# Side-chain swaps in a minibinder against a glycosylhydrolase

The starting design is a 66-residue minibinder that lays two helices and its C-terminal loop against a glycosylhydrolase.

Target: MSFYSEHVRSDLTQREAGYVNHPSDRGGPTKYGITEKVARKHGYTGDMRDFPLDLADQILEHEYVEEPGFDLVAVLSVKVAKELVDTGVNCGTNTAAMFFQRVLNVMNGKGAFWPELKVDGQIGRASIAAFRAYLDRRGAQGGELVMLRALNSLQGARYVSIAENIPDNEDFVFGWFANRVVI

Starting binder: QPKTFKSQEELNAVMRPLKELFRAAMESIDDDEEAKKLMAEMFKLMRDYAKEYGLKPDDPALYSWM

This is the structural model for those sequences.
Amino acid sequence: MSFYSEHVRSDLTQREAGYVNHPSDRGGPTKYGITEKVARKHGYTGDMRDFPLDLADQILEHEYVEEPGFDLVAVLSVKVAKELVDTGVNCGTNTAAMFFQRVLNVMNGKGAFWPELKVDGQIGRASIAAFRAYLDRRGAQGGELVMLRALNSLQGARYVSIAENIPDNEDFVFGWFANRVVI
Amino acid sequence: QPKTFKSQEELNAVMRPLKELFRAAMESIDDDEEAKKLMAEMFKLMRDYAKEYGLKPDDPALYSWM
């Protein structure tokens, strides 16, 4: 049972099930949240009405889980990986990965506990080694909770920052926090 | 007269541009002017949908994409 199929799939394909070609959707014909352009990029040549769910799952797993390295994070913490995927869907996978790297960096003891990560949004061996060292130092359960809170706080801070200079939208900003930032 | 959604599928399709604008704005970490432009466009679209579908700003339909 993969991390994607067990913890991610229902949040992505169930929410965007079915074929749409709505004028408001600038991506054109779309099924399971996959636009025709993206489907063609991944080698699908058929009618989008017939776009298969299993190919949609493969594309979504690649784009939102494997490419950003969140499946590697899931080996150490399914909850942190799930939070990163969730942030990636709303804020971009590069942004989510950079948040993760920044949290690890600010707790690295000026490199004494693990080396400073390049904040490049590319979760590889160095990022995973740092996360393992972090969990070893802080405890699997306690360290996990603190990482989740830090990641959620960065997401919330991003929402506030982006809204600060766009007045007269306070009811919508309220809605973002009401529907997204879990405490 | 406000429009209605015929299905959850139609609601998701209509609201999908909000998700794309939100994500693009949030991804513009190193470009505050681009992030503001995209977010302003998103807020305008949210207002247009609220008017078109008779939705209050707190209606869950406007946040179904989050």
């Amino acid at each position: 049972m993969s991390f994607y199929s067990e913890h991610v799939r229902s949040d992505l394909t169930q929410r965007e099930a079915g074929y749409v070609n709505h004028p408001s959707d600038r991506g054109g014909p779309t099924k399971y949240g996959i636009t025709e352009k993206v489907a063609r990029k991944h080698g699908y040549t058929g009618d989008m009405r017939d776009f298969p769910l299993d190919l949609a799952d493969q594309i979504l797993e690649h784009e939102y889980v494997e490419e950003p390295g969140f499946d590697l994070v899931a080996v150490l913490s399914v909850k942190v990986a799930k939070e990163l995927v969730d942030t990636g869907v709303n804020c971009g996978t590069n942004t989510a990965a950079m948040f993760f790297q920044r949290v690890l960096n600010v707790m690295n003891g000026k490199g004494a506990f693990w080396p400073e990560l390049k904040v490049d949004g590319q979760i590889g061996r160095a990022s995973i080694a740092a996360f393992r060292a972090y969990l070893d130092r802080r405890g699997a359960q306690g360290g996990e909770l603190v990482m989740l809170r830090a990641l959620n706080s960065l997401q919330g801070a991003r929402y506030v920052s982006i809204a600060e200079n766009i007045p007269d939208n306070e009811d919508f900003v309220f809605g973002w926090f009401a529907n997204r930032v879990v405490i | 007269q406000p429009k209605t959604f015929k299905s959850q599928e139609e609601l998701n399709a209509v609201m999908r541009p909000l998700k794309e604008l939100f994500r693009a704005a949030m991804e513009s970490i190193d470009d505050d002017e681009e992030a503001k432009k995209l977010m302003a466009e998103m807020f305008k679209l949210m207002r247009d949908y609220a008017k078109e579908y008779g939705l209050k700003p707190d209606d869950p339909a406007l946040y179904s994409w989050m």

On binder helix 1, Phe22 and Met26 rest against a surface formed by target Asn90, Cys91, Arg158, Tyr159 and Trp176. On helix 2, Met39, Phe43 and Met46 cover a hydrophobic stretch that includes target Ile162, Ile166 and Phe172. All structures and changes in binding described here are predictions, not measurements. Each variant is compared with the baseline, the best design up to that point.

## 1. Glu52→Asp and Trp65→Phe

Against the starting design, Glu52→Asp with Trp65→Phe gives stronger predicted binding. Position 52, on helix 2, has no lasting target contact with either side chain, and loop position 65 only grazes target Asn90 before and after. Binder Met39 trades target Trp176 for Tyr159, but the contacts do not clearly explain the gain. Both swaps are carried forward.

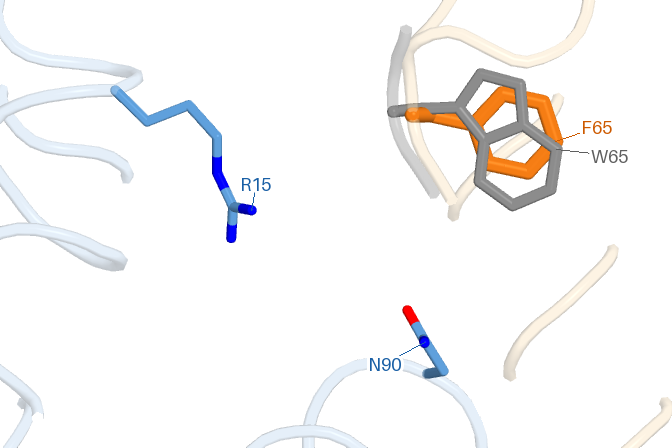
Trp65→Phe near target Arg15 and Asn90, with the old side chain gray, the new one orange and target residues blue. Only one of the repeated predictions is pictured each time, with dashes for its possible hydrogen bonds; the text goes by what most predictions agree on, which may be fewer bonds.

## 2. Lys19→His and Glu27→Gln

For this binder, Lys19→His with Glu27→Gln is predicted to help binding. On helix 1, position 19 gives up a salt bridge to target Glu16. Glu27 simply rests on target Gly92, whereas Gln27 also packs against Asn90 and Cys91 and hydrogen-bonds to the backbone of Val89 and Asn90. An amide can donate hydrogen bonds that a carboxylate cannot, which may suit this site, though neither swap is tested alone. Both enter the baseline.

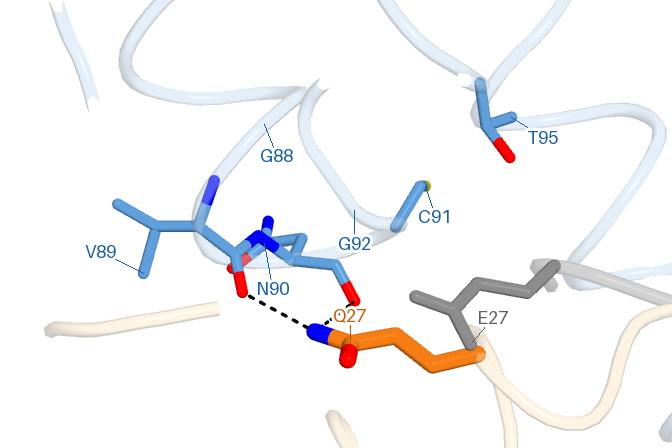
Glu27→Gln beside target Val89, Asn90, Cys91 and Gly92.

## 3. Glu20→Leu and Phe43→Asn

Glu20→Leu with Phe43→Asn is highly unfavorable for predicted binding. Leu20, on helix 1, replaces a like-charge approach to target Asp25 with packing. Asn43, however, loses the ring's packing against target Tyr159, Ala163, Ile166, Asn169 and Phe172, offering only a hydrogen bond to the Asn169 backbone. The lost hydrophobic contact probably outweighs any relief of repulsion.

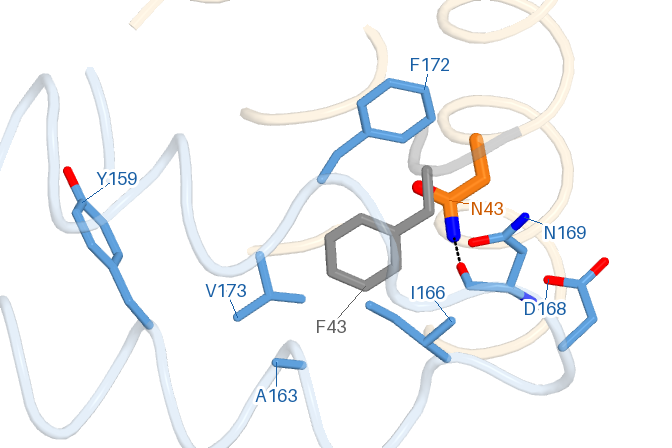
Phe43→Asn among target Tyr159, Ile166, Asn169 and Phe172.

## 4. Glu20→Arg, Phe22→Asn and Phe43→Trp

If the binder undergoes Glu20→Arg, Phe22→Asn and Phe43→Trp, the complex is expected to form far less readily. Arg20 gains a salt bridge to target Asp25, and Trp43 keeps the old ring's partners while reaching target Val173 and hydrogen-bonding to Tyr159. Asn22, though, gives up packing against target Asn90, Tyr159 and Trp176, and binder Gln27 loses its hydrogen bonds. The new contacts apparently do not compensate.

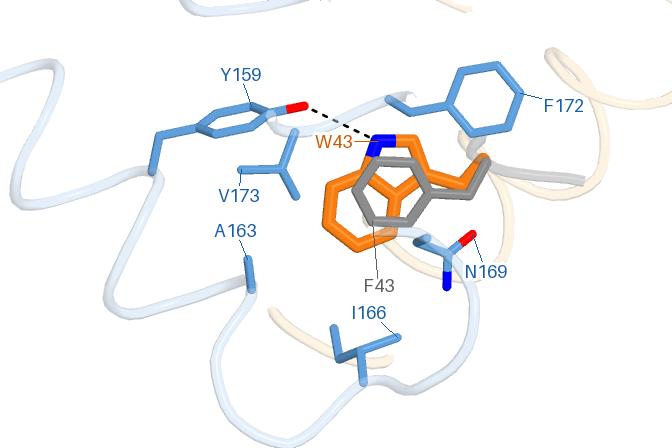
Phe43→Trp among target Tyr159, Phe172 and Val173.

## 5. Phe43→Trp, Pro57→His and Met66→Gln

Compared with the baseline, Phe43→Trp, Pro57→His and Met66→Gln give much weaker predicted binding. Trp43 again bonds to target Tyr159, and loop residue His57 keeps proline's contacts with target Asp171 and Phe172. At the C-terminus, Gln66 loses packing against target Trp176 and Arg180, while its backbone gains a bond to Asn90. Binder Met39 also leaves target Ile166. The bulkier indole may disturb neighboring packing, but its effect is not isolated.

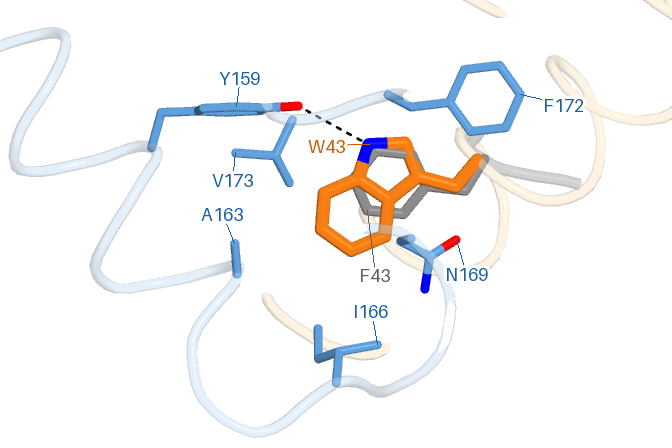
Phe43→Trp beside target Tyr159, Ala163 and Ile166.

## 6. Phe22→Asp and Phe43→Ile

For this binder, Phe22→Asp with Phe43→Ile greatly hinders predicted binding. The variant cannot be placed reliably on the target, so its contacts are unknown. Each helix loses an aromatic ring that lay against target Tyr159, and a charge at the largely hydrophobic site of position 22 is plausibly costly.

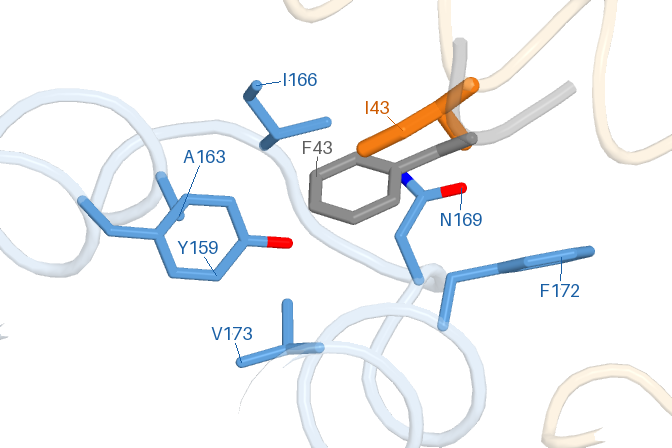
Phe43→Ile with target Tyr159, Ile166 and Phe172.

## 7. Ala24→Trp and Met66→Tyr

Ala24→Trp with Met66→Tyr is computed to be strongly unfavorable for binding. On helix 1, Trp24 loses alanine's contact with target Arg26, while Tyr66 leaves target Trp176 and Arg180 for Val89. The binder shifts, and its Gln27 no longer bonds to the target backbone. The larger side chains may be hard to accommodate in the original orientation.

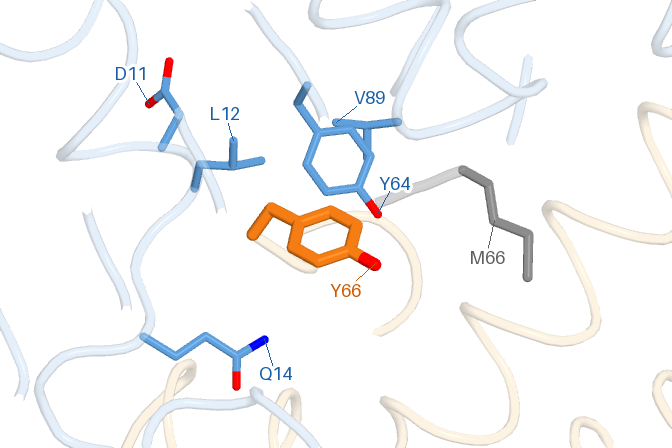
Met66→Tyr near target Tyr64 and Val89, with the old binder superimposed on the new pose.

## 8. Gln27→Met and Met42→Lys

With Gln27→Met and Met42→Lys, the complex is predicted to form less readily. Met27 still lies against target Cys91 and Gly92 but lacks the hydrogen bonds to the Val89 and Asn90 backbone. Position 42, on helix 2, only brushes target Tyr159 either way. The result fits a role for the amide, although the new lysine charge could also contribute.

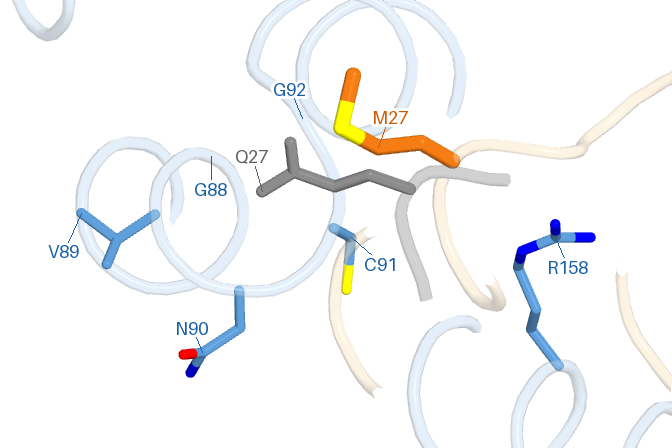
Gln27→Met beside target Val89, Asn90, Cys91 and Gly92.

## 9. Ala24→Thr, Ala25→Gly and Leu62→Phe

Relative to the baseline, Ala24→Thr, Ala25→Gly and Leu62→Phe make modelled binding much weaker. Thr24 loses contact with target Arg26, and Gly25 loses the hydrogen bond from its backbone to target Arg158, as does binder Ser28. Loop position 62 stays against target Phe172. Glycine may loosen the end of helix 1, though the swaps cannot be separated.

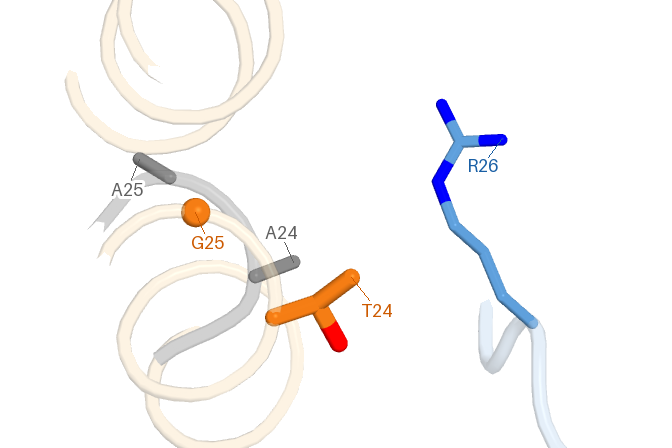
Ala25→Gly and Ala24→Thr with target Arg26.

## 10. Gln27→Phe and Met39→Ile

In this binder, Gln27→Phe with Met39→Ile is expected to hinder binding severely. Like methionine, Phe27 keeps target Cys91 and Gly92 as partners but cannot reproduce the amide's hydrogen bonds. Ile39 holds on to target Ile162 and Ile166 and exchanges Tyr159 for Trp176. Binder Arg23 and Met26 also lose packing, suggesting that helix 1 is less well seated.

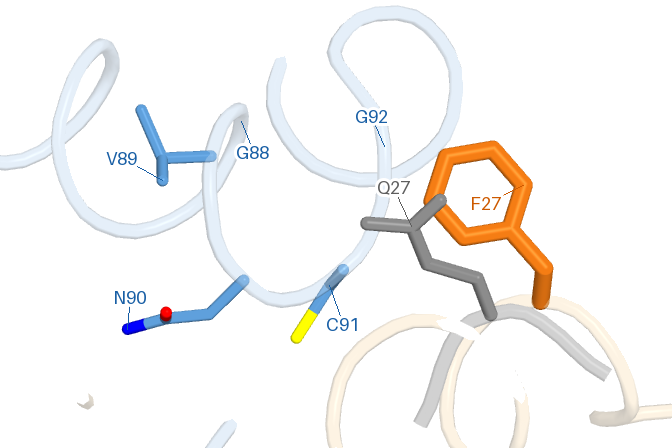
Gln27→Phe beside target Asn90, Cys91 and Gly92.

## 11. Leu38→Asp and Arg47→Asn

Leu38→Asp with Arg47→Asn is unfavorable for computed binding. On helix 2, position 38 loses only a marginal contact with target Arg26. Asn47 still meets target Phe172 but lacks arginine's hydrogen bonds to Asn169 and the Asp168 backbone, probably because it is too short. Aspartate's low helix propensity may add to the cost.

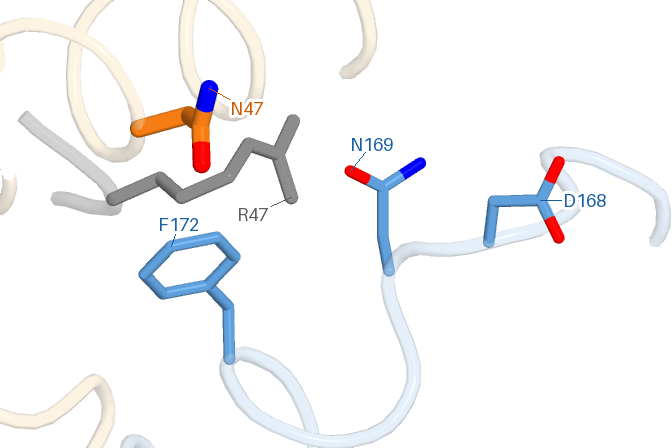
Arg47→Asn near target Asp168, Asn169 and Phe172.

## 12. Phe43→Leu and Phe65→Tyr

If the binder takes Phe43→Leu and Phe65→Tyr, the complex is predicted to form much less readily. Leu43 retains target Ile166, Asn169 and Phe172 but no longer reaches Tyr159 or Ala163. Tyr65 stays against target Arg15 and adds a hydrogen bond to its backbone. Hydrophobicity alone may be insufficient at position 43, where reach and shape also seem to matter.

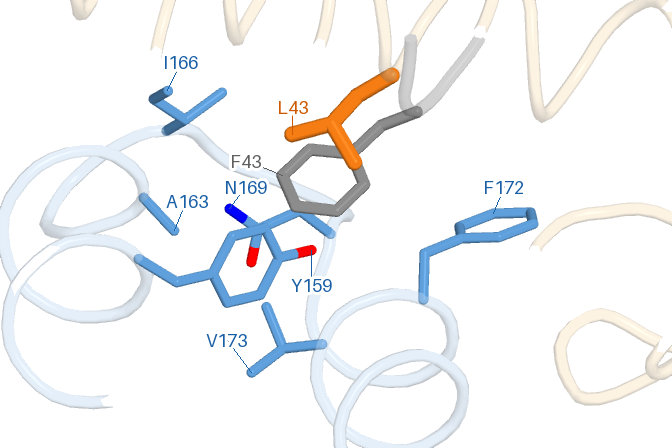
Phe43→Leu among target Tyr159, Ala163, Ile166 and Phe172.

## 13. Arg16→Lys and Pro57→His

Arg16→Lys with Pro57→His is about equivalent to the baseline in predicted binding. On helix 1, Lys16 trades packing against target Val20 for a salt bridge to Glu16. His57 keeps proline's partners and adds a hydrogen bond to target Asp171. These polar contacts bring no clear gain, perhaps because water competes for them, and neither swap is kept.

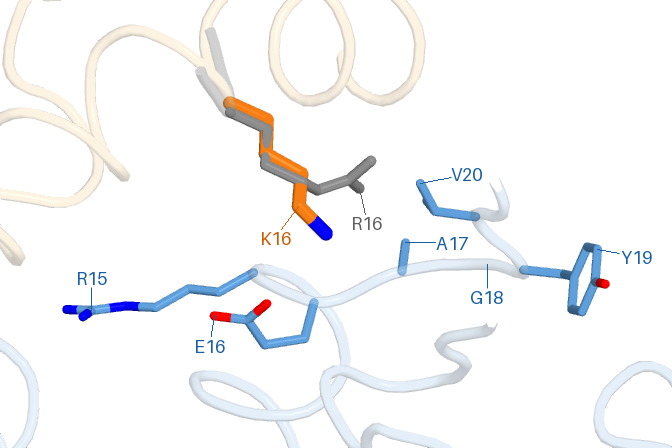
Arg16→Lys near target Glu16 and Val20.

## 14. Asp31→Asn, Lys36→Gln and Met66→Gln

For this binder, Asp31→Asn, Lys36→Gln and Met66→Gln together help predicted binding. Loop position 31 has no stable target contact in either form. On helix 2, Lys36 bonds to the backbone of target Ser161, Ile162 and Glu164, whereas Gln36 packs against Asn165 and Ile166. Gln66 only skims target Trp176 and Arg180, where methionine packed.

Binder Met39 gains contact with target Ala163, and binder Ala40 with target Ile166, so helix 2 may sit more snugly. No single swap can be credited, and all three are carried forward. His57 and Gln66 have now each been tolerated in other combinations, which points indirectly to Trp43 in variant 5.

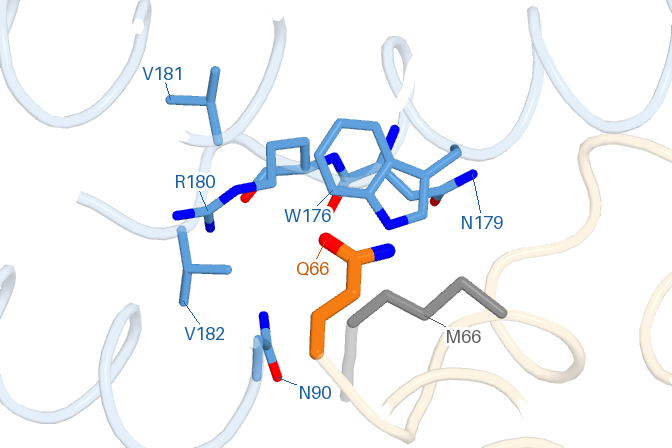
Met66→Gln near target Asn90, Trp176 and Arg180.

## 15. Met26→Pro and Phe65→Val

Met26→Pro with Phe65→Val is very unfavorable for modelled binding. Pro26 keeps a backbone hydrogen bond to target Arg158 but loses methionine's packing against Cys91, Arg158 and Tyr159. Position 65 remains peripheral, and the binder moves on the target. Proline probably distorts helix 1 as well as removing a long hydrophobic side chain.

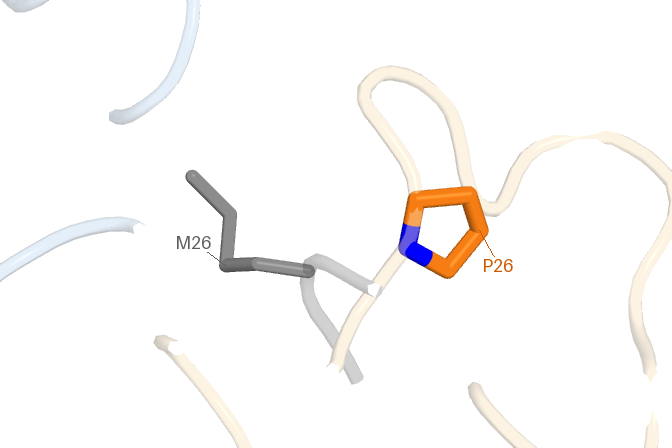
Met26→Pro with the old binder superimposed on the new pose and no target residue near enough to draw.

## 16. Arg23→Tyr, Ala40→Ile and Phe65→Leu

After Arg23→Tyr, Ala40→Ile and Phe65→Leu, the complex is expected to form far less readily. Tyr23, on helix 1, removes a like charge near target Arg15 and packs against Asn90 as well as Val89. Ile40 stays on target Ile166, and Leu65 goes from glancing contacts to packing against target Arg180. These local changes do not explain the result. The cost may lie elsewhere, as binder Arg16 loses target Glu16 and Val20, and binder Gln27 loses its bond to target Asn90.

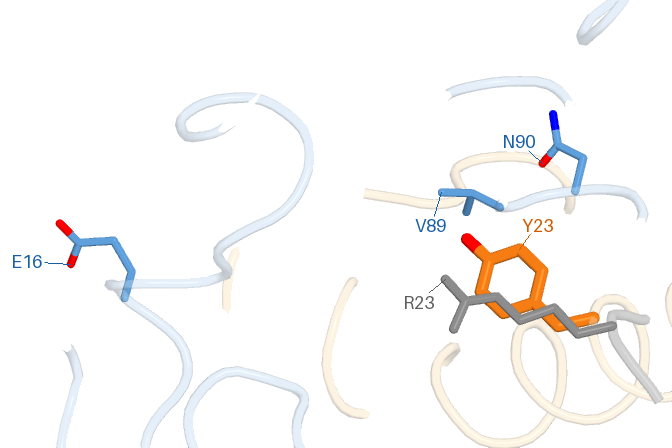
Arg23→Tyr near target Glu16, Val89 and Asn90.

## 17. Ser28→Arg and Asp58→Ser

Against the baseline, Ser28→Arg with Asp58→Ser gives weaker predicted binding. Both loop positions keep their backbone hydrogen bonds, to target Arg158 and Asn179 respectively. However, binder Ala25 loses its bond to target Arg158, and binder Gln27 its bond to target Asn90. A new positive charge near target Arg158 may unsettle this region. Neither swap is kept.

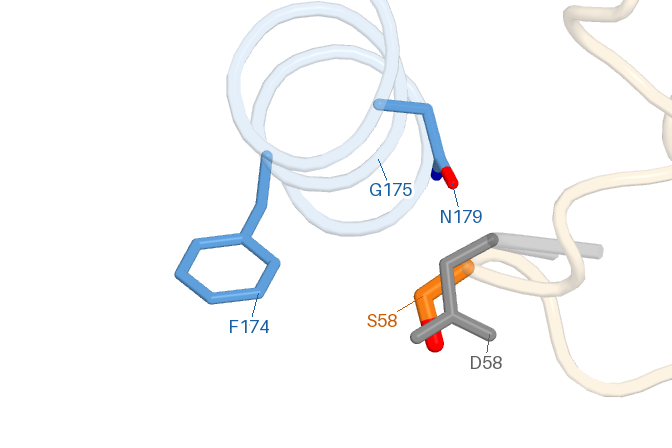
Asp58→Ser near target Phe174, Gly175 and Asn179.

## The final design and what the target favors

The best design is variant 14, which is predicted to bind far better than the start. It carries Lys19→His, Glu27→Gln, Asp31→Asn, Lys36→Gln, Glu52→Asp, Trp65→Phe and Met66→Gln.

Final binder: QPKTFKSQEELNAVMRPLHELFRAAMQSIDNDEEAQKLMAEMFKLMRDYAKDYGLKPDDPALYSFQ

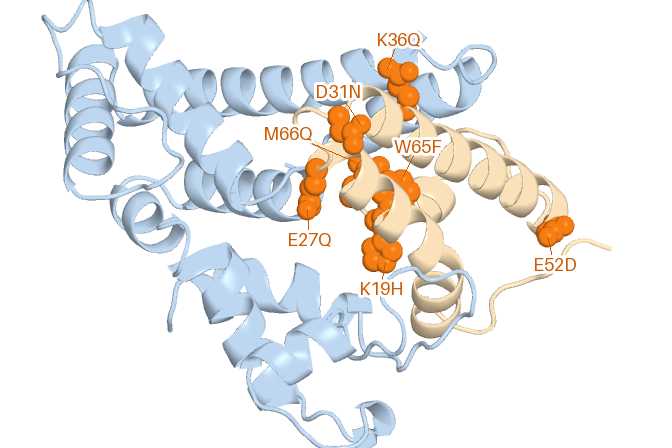
The final complex, with the target pale blue, the binder pale orange and side chains that differ from the start as orange spheres.

Because every variant combines swaps, preferences at single positions are inferences. The predictions favor a hydrophobic core of binder Phe22, Met26, Met39 and Phe43 over target Tyr159, Ile162, Ile166, Phe172 and Trp176. Phenylalanine at position 43 has the most support, since every variant with Asn, Ile, Leu or Trp there fares far worse.

Around this core, the predictions favor glutamine at binder position 27 to bond with the backbone of target Val89 and Asn90, and a long donor such as Arg47 to reach target Asp168 and Asn169. They also favor alanines at binder positions 24 and 25, with the end of helix 1 presenting its backbone to target Arg158. They disfavor small polar residues in place of the core rings, nonpolar replacements for Gln27, glycine or proline late in helix 1, and new peripheral contacts gained at the expense of the central ones.